Fitting a nanobody to a DUF4251 domain-containing protein

A surface that mixes hydrophobic and charged groups poses a double problem: a binder must cover the oily side chains without stranding the charges away from water or a partner. This site on a DUF4251 domain-containing protein from Alistipes was such a surface, built from strands and their neighboring loops. All structures and outcomes described here were computed, and none was tested by experiment.

The target sequence was: MKRFLLSLFALCGAVAAATAQEEPLKLPEPEFIGQTLAVLPDDTTEQLVQESLTPRHRSSTGQKLFGIGRDHIEEMTLNGTQARNRFRKDDGIAFIVRVPDNGIDPMSVISVFRFKVKKKKRVAEYASVGTFGDRQRNTLERQPFTSRRFGVSSYLIVLRDVEPGEYGITVDALGSLNVSTFGVDE

The starting nanobody was: QVQLVESGGRLVQTGGSLRLSCAASGDTDMLYYVGWFRQAPGKEREFVAAINLIFGKTYYADSVAGRFTISRDNAKNTVALQMNSLKPEDTAIYYCAASSRYGSPLEMDYWGQGTQVTVSS

Here is the predicted structure of the unmutated complex.
């Protein structure tokens, strides 16, 4: 609920500056674990669309150097090249993320990562197997964020040094096929 | 820990202008709001103005709206309060304050020492 009853002062004074509210604004937590709300400049929220990742295993002969490199790549893909929810690079970008327990280190529970955009899809590599059988996990292109506890079971996160691109937010390891998506524009 | 240091308080005549400054140091990366409160003798401390550090949205008490402007300089970790059209009722100690809790610019966690503003008739 908005506190726009104070908009009547704008009629009396024609002043451009916003009038402060005495009561705290209460932002909601997401309804379910794994959901994400974007925090907007007008003190409202917007739920991010969740999309279903499709796992894909492929050979990567073009990534080898002198016969050494990664033979097999595990990827997650989404159809389409752009998320529905979009934000500008320069406007500040913040989310409320519902987690199972906000007493656990948010860096171990929340991942924010960037997709590579291909012809008709967004692609994230998350594991690979090298020529010698070594397996690398958590090879996602991660996006830095700060975090603090929010409400009963959430974190407020703020992105740092974000570049234009397509992004995903997951709670838990990539065992879940659901991802909250967003795009960042110039 | 966050430390806040105010400057710029002085004596001015009714109708004059004054610029206050607040310098923040310490663990400032987790601050969500910085603002100004004031306390006149014999009165309770009251909200004046605040700024949301994520989005830059500003907030003003009704008594100062249109006369005061809050702004920030991210490069210097400072927040300023430009006070115009000053009235004797603006006489108070002005405190810089900051919050690391999101959702209310009125609930502050850190406070400066205060700077005296006196507006003469």
């Amino acid at each position: 609920m908005k506190r726009f009853l104070l908009s009547l002062f704008a009629l009396c004074g024609a002043v451009a500056a916003a009038t402060a509210q005495e009561e705290p604004l209460k932002l909601p937590e997401p309804e379910f674990i794994g959901q994400t709300l974007a925090v907007l400049p007008d003190d409202t929220t917007e739920q991010l669309v969740q999309e279903s990742l499709t796992p894909r295993h492929r050979s990567s002969t073009g990534q080898k150097l002198f016969g050494i490199g990664r033979d097999h790549i595990e990827e997650m893909t989404l159809n389409g090249t752009q998320a529905r929810n979009r934000f500008r690079k320069d406007d500040g970008i913040a989310f409320i993320v519902r987690v199972p327990d906000n007493g656990i280190d948010p860096m171990s529970v929340i991942s924010v990562f960037r997709f590579k955009v291909k012809k008709k899809k967004r692609v994230a590599e998350y594991a690979s197997v090298g020529t010698f059988g070594d397996r690398q996990r958590n090879t996602l292109e991660r996006q830095p964020f700060t975090s603090r506890r929010f409400g009963v079971s959430s974190y407020l996160i703020v992105l740092r040094d974000v570049e234009p691109g397509e992004y995903g937010i997951t709670v838990d390891a990539l065992g879940s096929l659901n991802v909250s998506t967003f795009g960042v524009d110039e | 820990q966050v430390q806040l240091v105010e400057s710029g308080g002085r004596l001015v005549q009714t109708g004059g202008s004054l610029r206050l400054s607040c310098a923040a140091s310490g663990d400032t990366d987790m601050l969500y709001y910085v603002g100004w409160f004031r306390q006149a003798p014999g009165k309770e401390r009251e909200f004046v103005a605040a700024i949301n550090l994520i989005f830059g949205k500003t907030y003003y008490a009704d008594s100062v709206a249109g006369r005061f402007t809050i702004s920030r300089d991210n490069a210097k970790n400072t927040v300023a309060l430009q006070m115009n059209s000053l009235k004797p009722e603006d006489t108070a100690i002005y405190y810089c304050a900051a919050s690391s809790r999101y959702g209310s610019p009125l609930e502050m966690d850190y406070w400066g020492q205060g700077t005296q503003v006196t507006v003469s008739s």

Numbering ran sequentially along each chain, with no antibody scheme. In the binder's CDR1, M30 and Y32 lay against target R148, and Y32 also reached L156. In CDR2, I54 covered target G92, A94 and V158, F55 covered V39, L40, P41 and G92, and binder K57 and Y59 made polar contacts with target D43. In CDR3, Y102 rested on target L27, V39 and L156, while binder G103 and S104 met target L25 and P24. Each trial altered the best design so far, called the template. Replacements were always on the binder.

Trial 1 combined Y32I and I54L. In terms of predicted binding, the pair was a large step backward from the template. Y32 had lain against target R148 and L156, and I54 against G92, A94 and V158, but the variant could not be placed reliably on the target. Both new side chains were hydrophobic, so shape may have mattered, although neither replacement could be blamed individually.

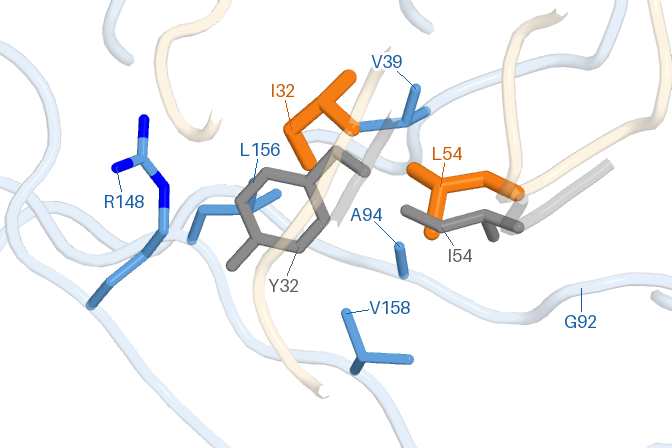
Y32I and I54L near target V39, G92, A94, R148, L156 and V158, with old side chains in gray, new ones in orange and target residues in blue. In every panel, a dashed line is a polar contact in that particular model; the text goes by what most predictions agree on, which may be fewer bonds.

Trial 2 paired Y32S with K57L. The thing to know about these replacements was that they greatly weakened the modelled interaction. No dependable binding arrangement emerged. Serine removed the ring that had covered target R148 and L156, while leucine could not reproduce the salt bridge from K57 to target D43. Either loss might have contributed.

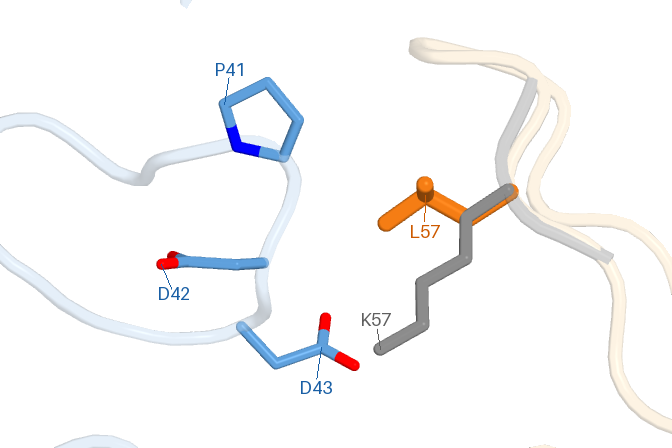
K57L beside target P41, D42 and D43, with the variant laid onto the earlier design's pose.

Trial 3 placed Y32L on the binder, and predicted affinity increased relative to the template. Leucine touched target R148 and L156 as tyrosine had, but the binder shifted. Its Y102 gained a hydrogen bond to target D43 as Y59 lost its own, and G103 lost its backbone bond to target L25. A smaller hydrophobic side chain may have let the loops settle better while keeping the strands covered. Y32L was carried forward.

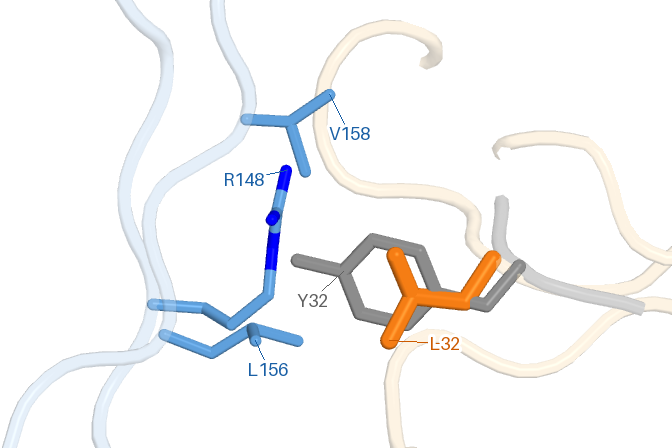
Y32L beside target R148, L156 and V158.

Trial 4 introduced S100D and G103K in CDR3. This variant's affinity was estimated to be higher than the template's. Position 100 only grazed target R148, before and after. As the binder shifted again, K103 restored the backbone hydrogen bond to target L25, and Y102 came to rest against that leucine. Because the bond involved only main-chain atoms, the benefit may have come from loop conformation more than from charge. The two effects were not separated, and both replacements entered the template.

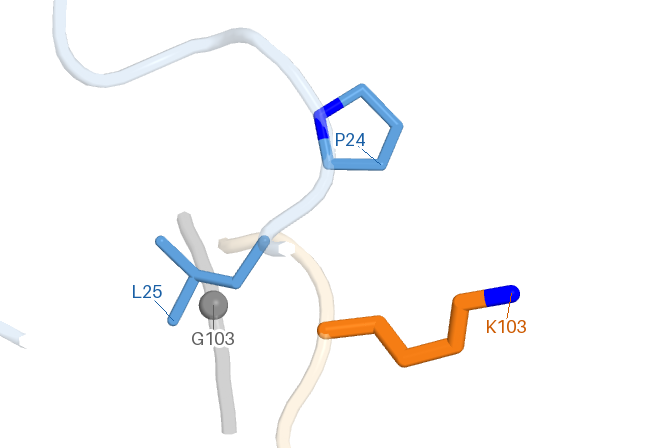
G103K beside target P24 and L25.

Trial 5 tested L32D. Computed affinity after this replacement stood far below the template's. Aspartate formed a salt bridge with target R148 in place of leucine's packing against R148 and L156. The binder moved, and although its E107 reached target P24, D29 lost a backbone hydrogen bond to target R148, I54 left A94, and Y102 stopped packing against L25. The ion pair apparently could not repay the lost hydrophobic contact and the cost of drawing a carboxylate out of water.

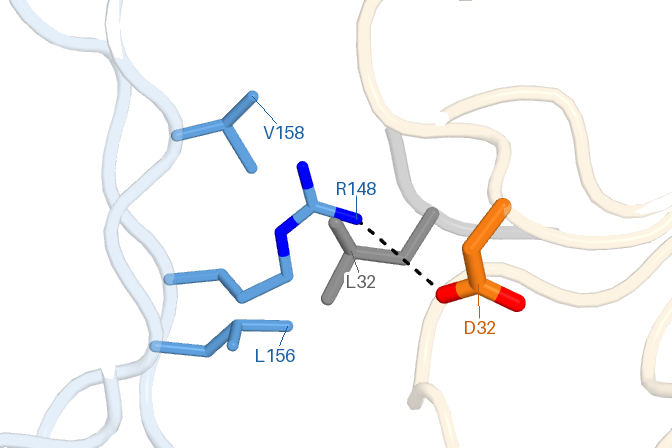
L32D beside target R148, L156 and V158.

Trial 6 combined D29M and K103L. With both in place, predicted binding fell sharply, and the complex could not be modelled with confidence. In CDR1, D29 had made a backbone hydrogen bond to target R148 and a salt bridge with R160, while K103 had bonded to the backbone of target L25. Methionine could not keep the salt bridge, a plausible cost, but the leucine might also have disturbed CDR3.

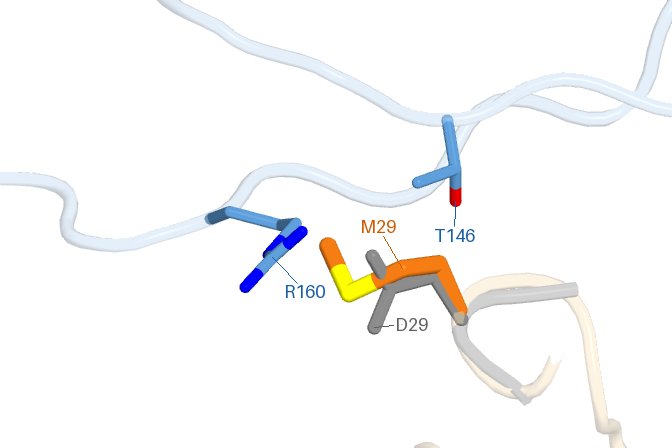
D29M near target T146 and R160, with the variant laid onto the earlier design's pose.

Trial 7 introduced M30F in CDR1. In terms of modelled binding, it was a step backward. Phenylalanine still lay against target R148 but lacked methionine's backbone hydrogen bond to it. Binder D29 also lost its bond to that arginine, and L32 its packing there. New salt bridges from D100 to target R148 and from K57 to target D43 did not make up the difference. The rigid ring probably fitted this strand less well than the flexible methionine.

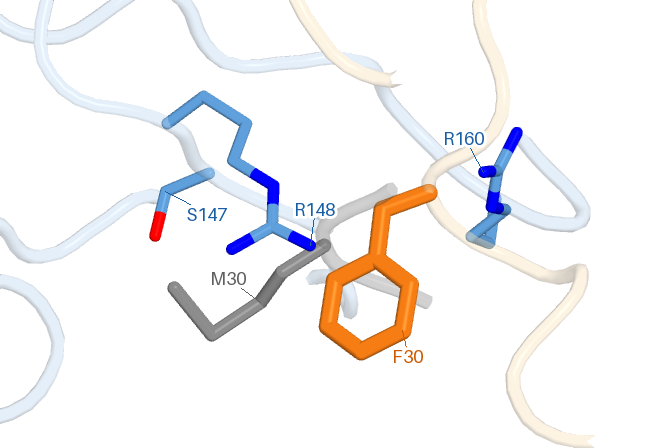
M30F beside target S147, R148 and R160.

Trial 8 joined L32M to F55Y. The main point about this pair was that it severely weakened the predicted interaction. L32 had covered target R148 and L156, and F55 the patch formed by V39, L40, P41 and G92. The variant found no convincing position, so there were no new contacts to show whether the longer chain, the added hydroxyl or both were responsible.

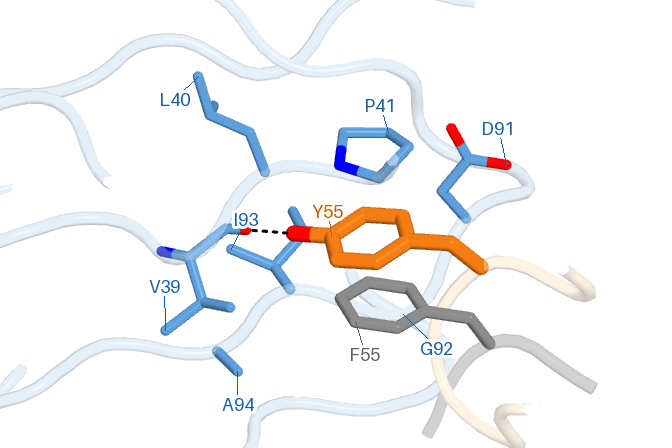
F55Y among target V39, L40, P41, G92, I93 and A94.

Trial 9 placed S104G and L106R in CDR3, and computed affinity increased relative to the template. Serine had rested on target P24, whereas glycine only brushed L25, and binder E107 now packed against P24. At position 106, a marginal contact with target E22 became a salt bridge. Either charge pairing or glycine's backbone freedom could have explained the gain. Both replacements were carried forward.

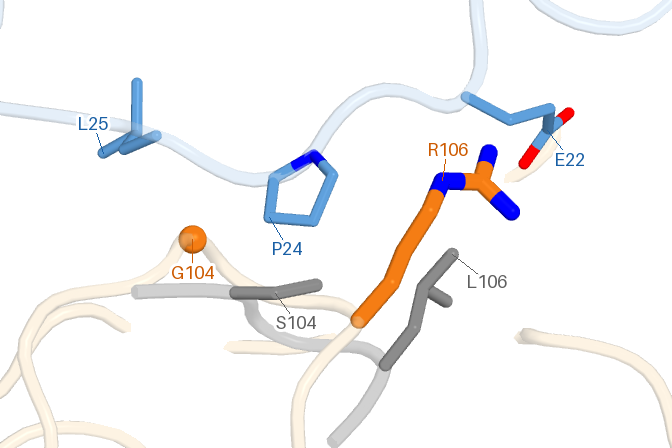
S104G and L106R near target E22, P24 and L25.

Trial 10 combined V34M and E107Y. The variant's affinity was estimated to be close to the template's. Position 34, in CDR1, made no lasting target contact with either side chain. Where glutamate had touched only target P24, tyrosine spread across E22, E23 and P24 and hydrogen-bonded to the E22 backbone. Binder K103 also reached P24, but L32 lost target L156. The broader contact brought no evident advantage, and the template was kept.

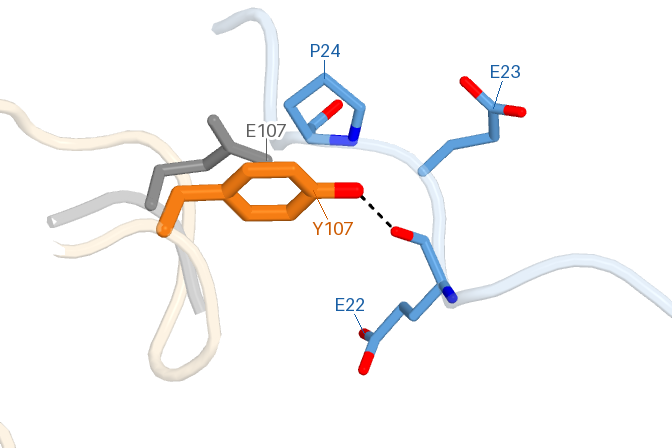
E107Y beside target E22, E23 and P24.

Trial 11 tested F55Y alone. Predicted affinity afterward stood below the template's. Tyrosine kept the contacts with target V39, L40 and P41, exchanged G92 for I93, and hydrogen-bonded to the backbones of V39 and A94. The binder shifted, gaining contacts that included a salt bridge from D100 to target R148. However, D29 and M30 lost their backbone bonds to that arginine, and Y102 lost its bond to target D43. Accommodating the hydroxyl seemed to pull the other loops out of register.

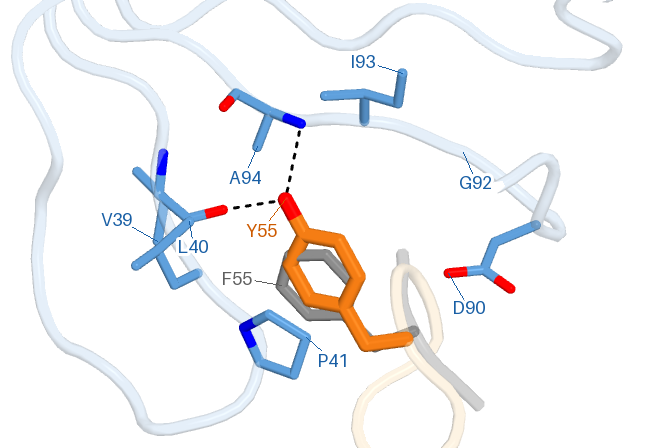
F55Y among target V39, L40, P41, D90, G92, I93 and A94.

Trial 12 made the reversion R106L. With leucine back in place, modelled binding stayed about level. The salt bridge with target E22 gave way to packing against target F4 and E22 as the binder shifted. The bridge was therefore dispensable, which pointed to S104G as the likelier source of the gain in trial 9. The template retained R106.

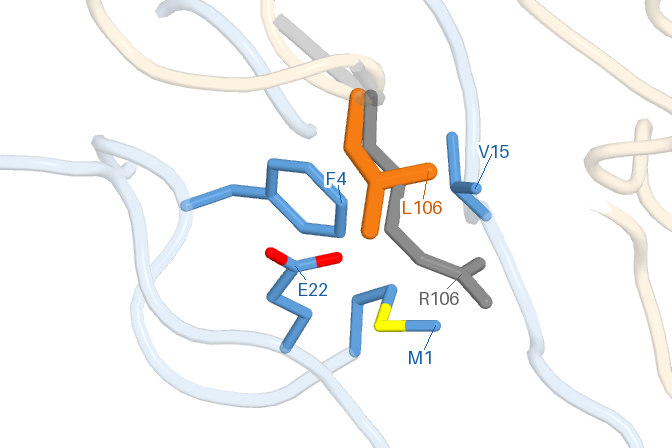
R106L near target M1, F4, V15 and E22, with the old binder laid onto the new pose.

Trial 13 tested V34M alone. In terms of predicted binding, it was neither a clear gain nor a clear loss. Neither valine nor methionine engaged the target consistently, which probably explained the tolerance. The replacement was not adopted.

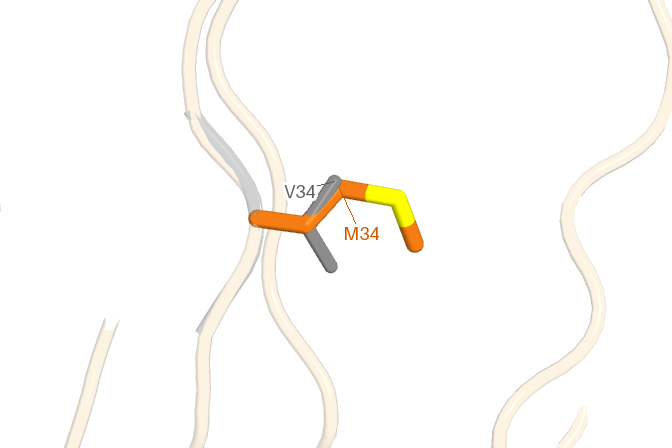
V34M, with the old binder laid onto the new pose and no target residue close enough to be drawn.

Trial 14 paired I54Y with F55L in CDR2. The thing to note was that they greatly weakened the computed interaction. I54 had fitted against target G92, A94 and V158, and F55 against V39, L40, P41 and G92, but the variant had no trustworthy placement. Moving the aromatic ring one position along may have spoiled the fit to both patches, although the individual effects remained unknown.

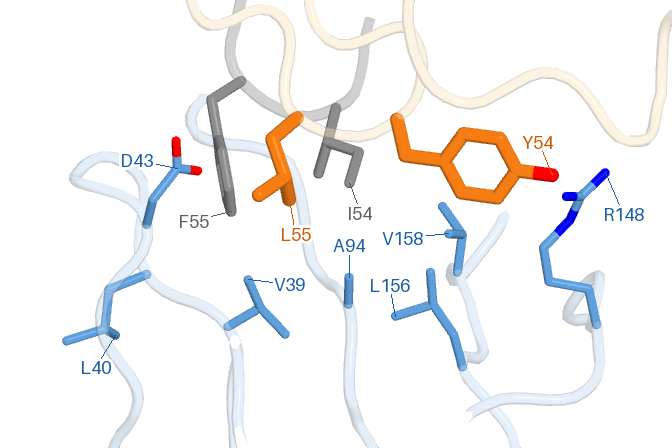
I54Y and F55L near target V39, L40, D43, A94, R148, L156 and V158.

Trial 15 placed R101E and E107Y in CDR3, and predicted affinity roughly matched the template's. Position 101 had no persistent target contact with either charge. Tyrosine again bonded to the backbone of target E22 and extended glutamate's contact with P24 to E23, while binder K103 reached P24. As in trial 10, covering more of this target loop appeared to add little, and neither replacement was kept.

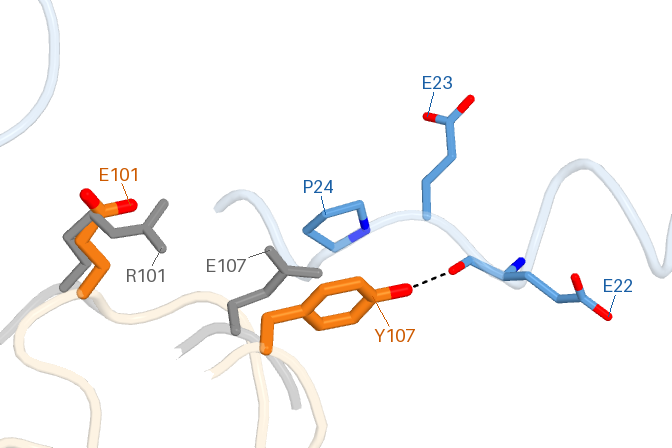
R101E and E107Y, shown with target E22, E23 and P24.

Trial 16 combined L31I and F55Y. The variant's affinity was estimated to be lower than the template's. Position 31 in CDR1 stayed peripheral, grazing target R160 instead of R148. Tyrosine again traded target G92 for I93 and bonded to the backbones of V39 and A94. In the shifted complex, binder D29 and M30 gained packing against target T146 but lost their backbone bonds to R148, and I54 left target A94. The resemblance to trial 11 suggested that F55Y was the main cause.

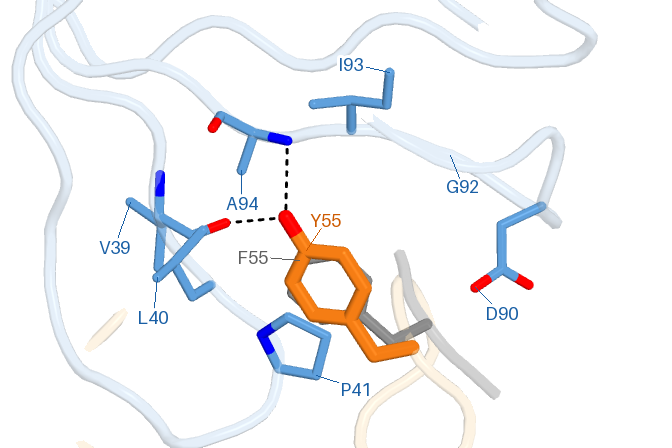
F55Y with target V39, L40, P41, D90, G92, I93 and A94.

The best design overall was the template from trial 9, carrying Y32L, S100D, G103K, S104G and L106R. It was predicted to bind far better than the starting nanobody, and its interface was modelled with confidence.

Its sequence was: QVQLVESGGRLVQTGGSLRLSCAASGDTDMLLYVGWFRQAPGKEREFVAAINLIFGKTYYADSVAGRFTISRDNAKNTVALQMNSLKPEDTAIYYCAASDRYKGPREMDYWGQGTQVTVSS

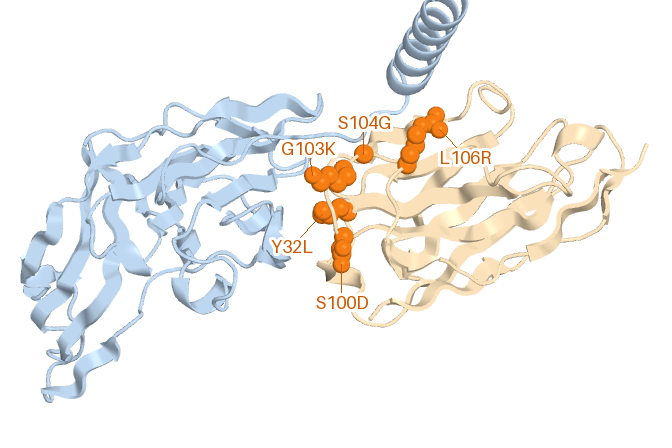
The whole final complex, with the target in pale blue, the binder in pale orange and side chains that differ from the start as orange spheres.

The predictions favored a closely fitted hydrophobic center on the binder: leucine at 32 against target R148 and L156, isoleucine at 54 over G92, A94 and V158, and phenylalanine at 55 over V39, L40 and P41. Binder Y102, never varied, covered target L25, L27, V39 and L156 and hydrogen-bonded to D43. Around this center, the favored design held target R148 through backbone bonds from an acidic D29, which also paired with target R160, and a flexible M30. Its CDR3 bonded to the backbone of target L25 through position 103 and apparently benefited from glycine at 104. Binder positions 34, 101, 106 and 107 tolerated the alternatives tried. The models disfavored a carboxylate at 32, an aromatic ring at 30, a hydroxyl on the ring at 55 and the joint reshaping of 54 and 55. New salt bridges and hydrogen bonds were not predicted to help when they came at the expense of CDR1's backbone hold on target R148.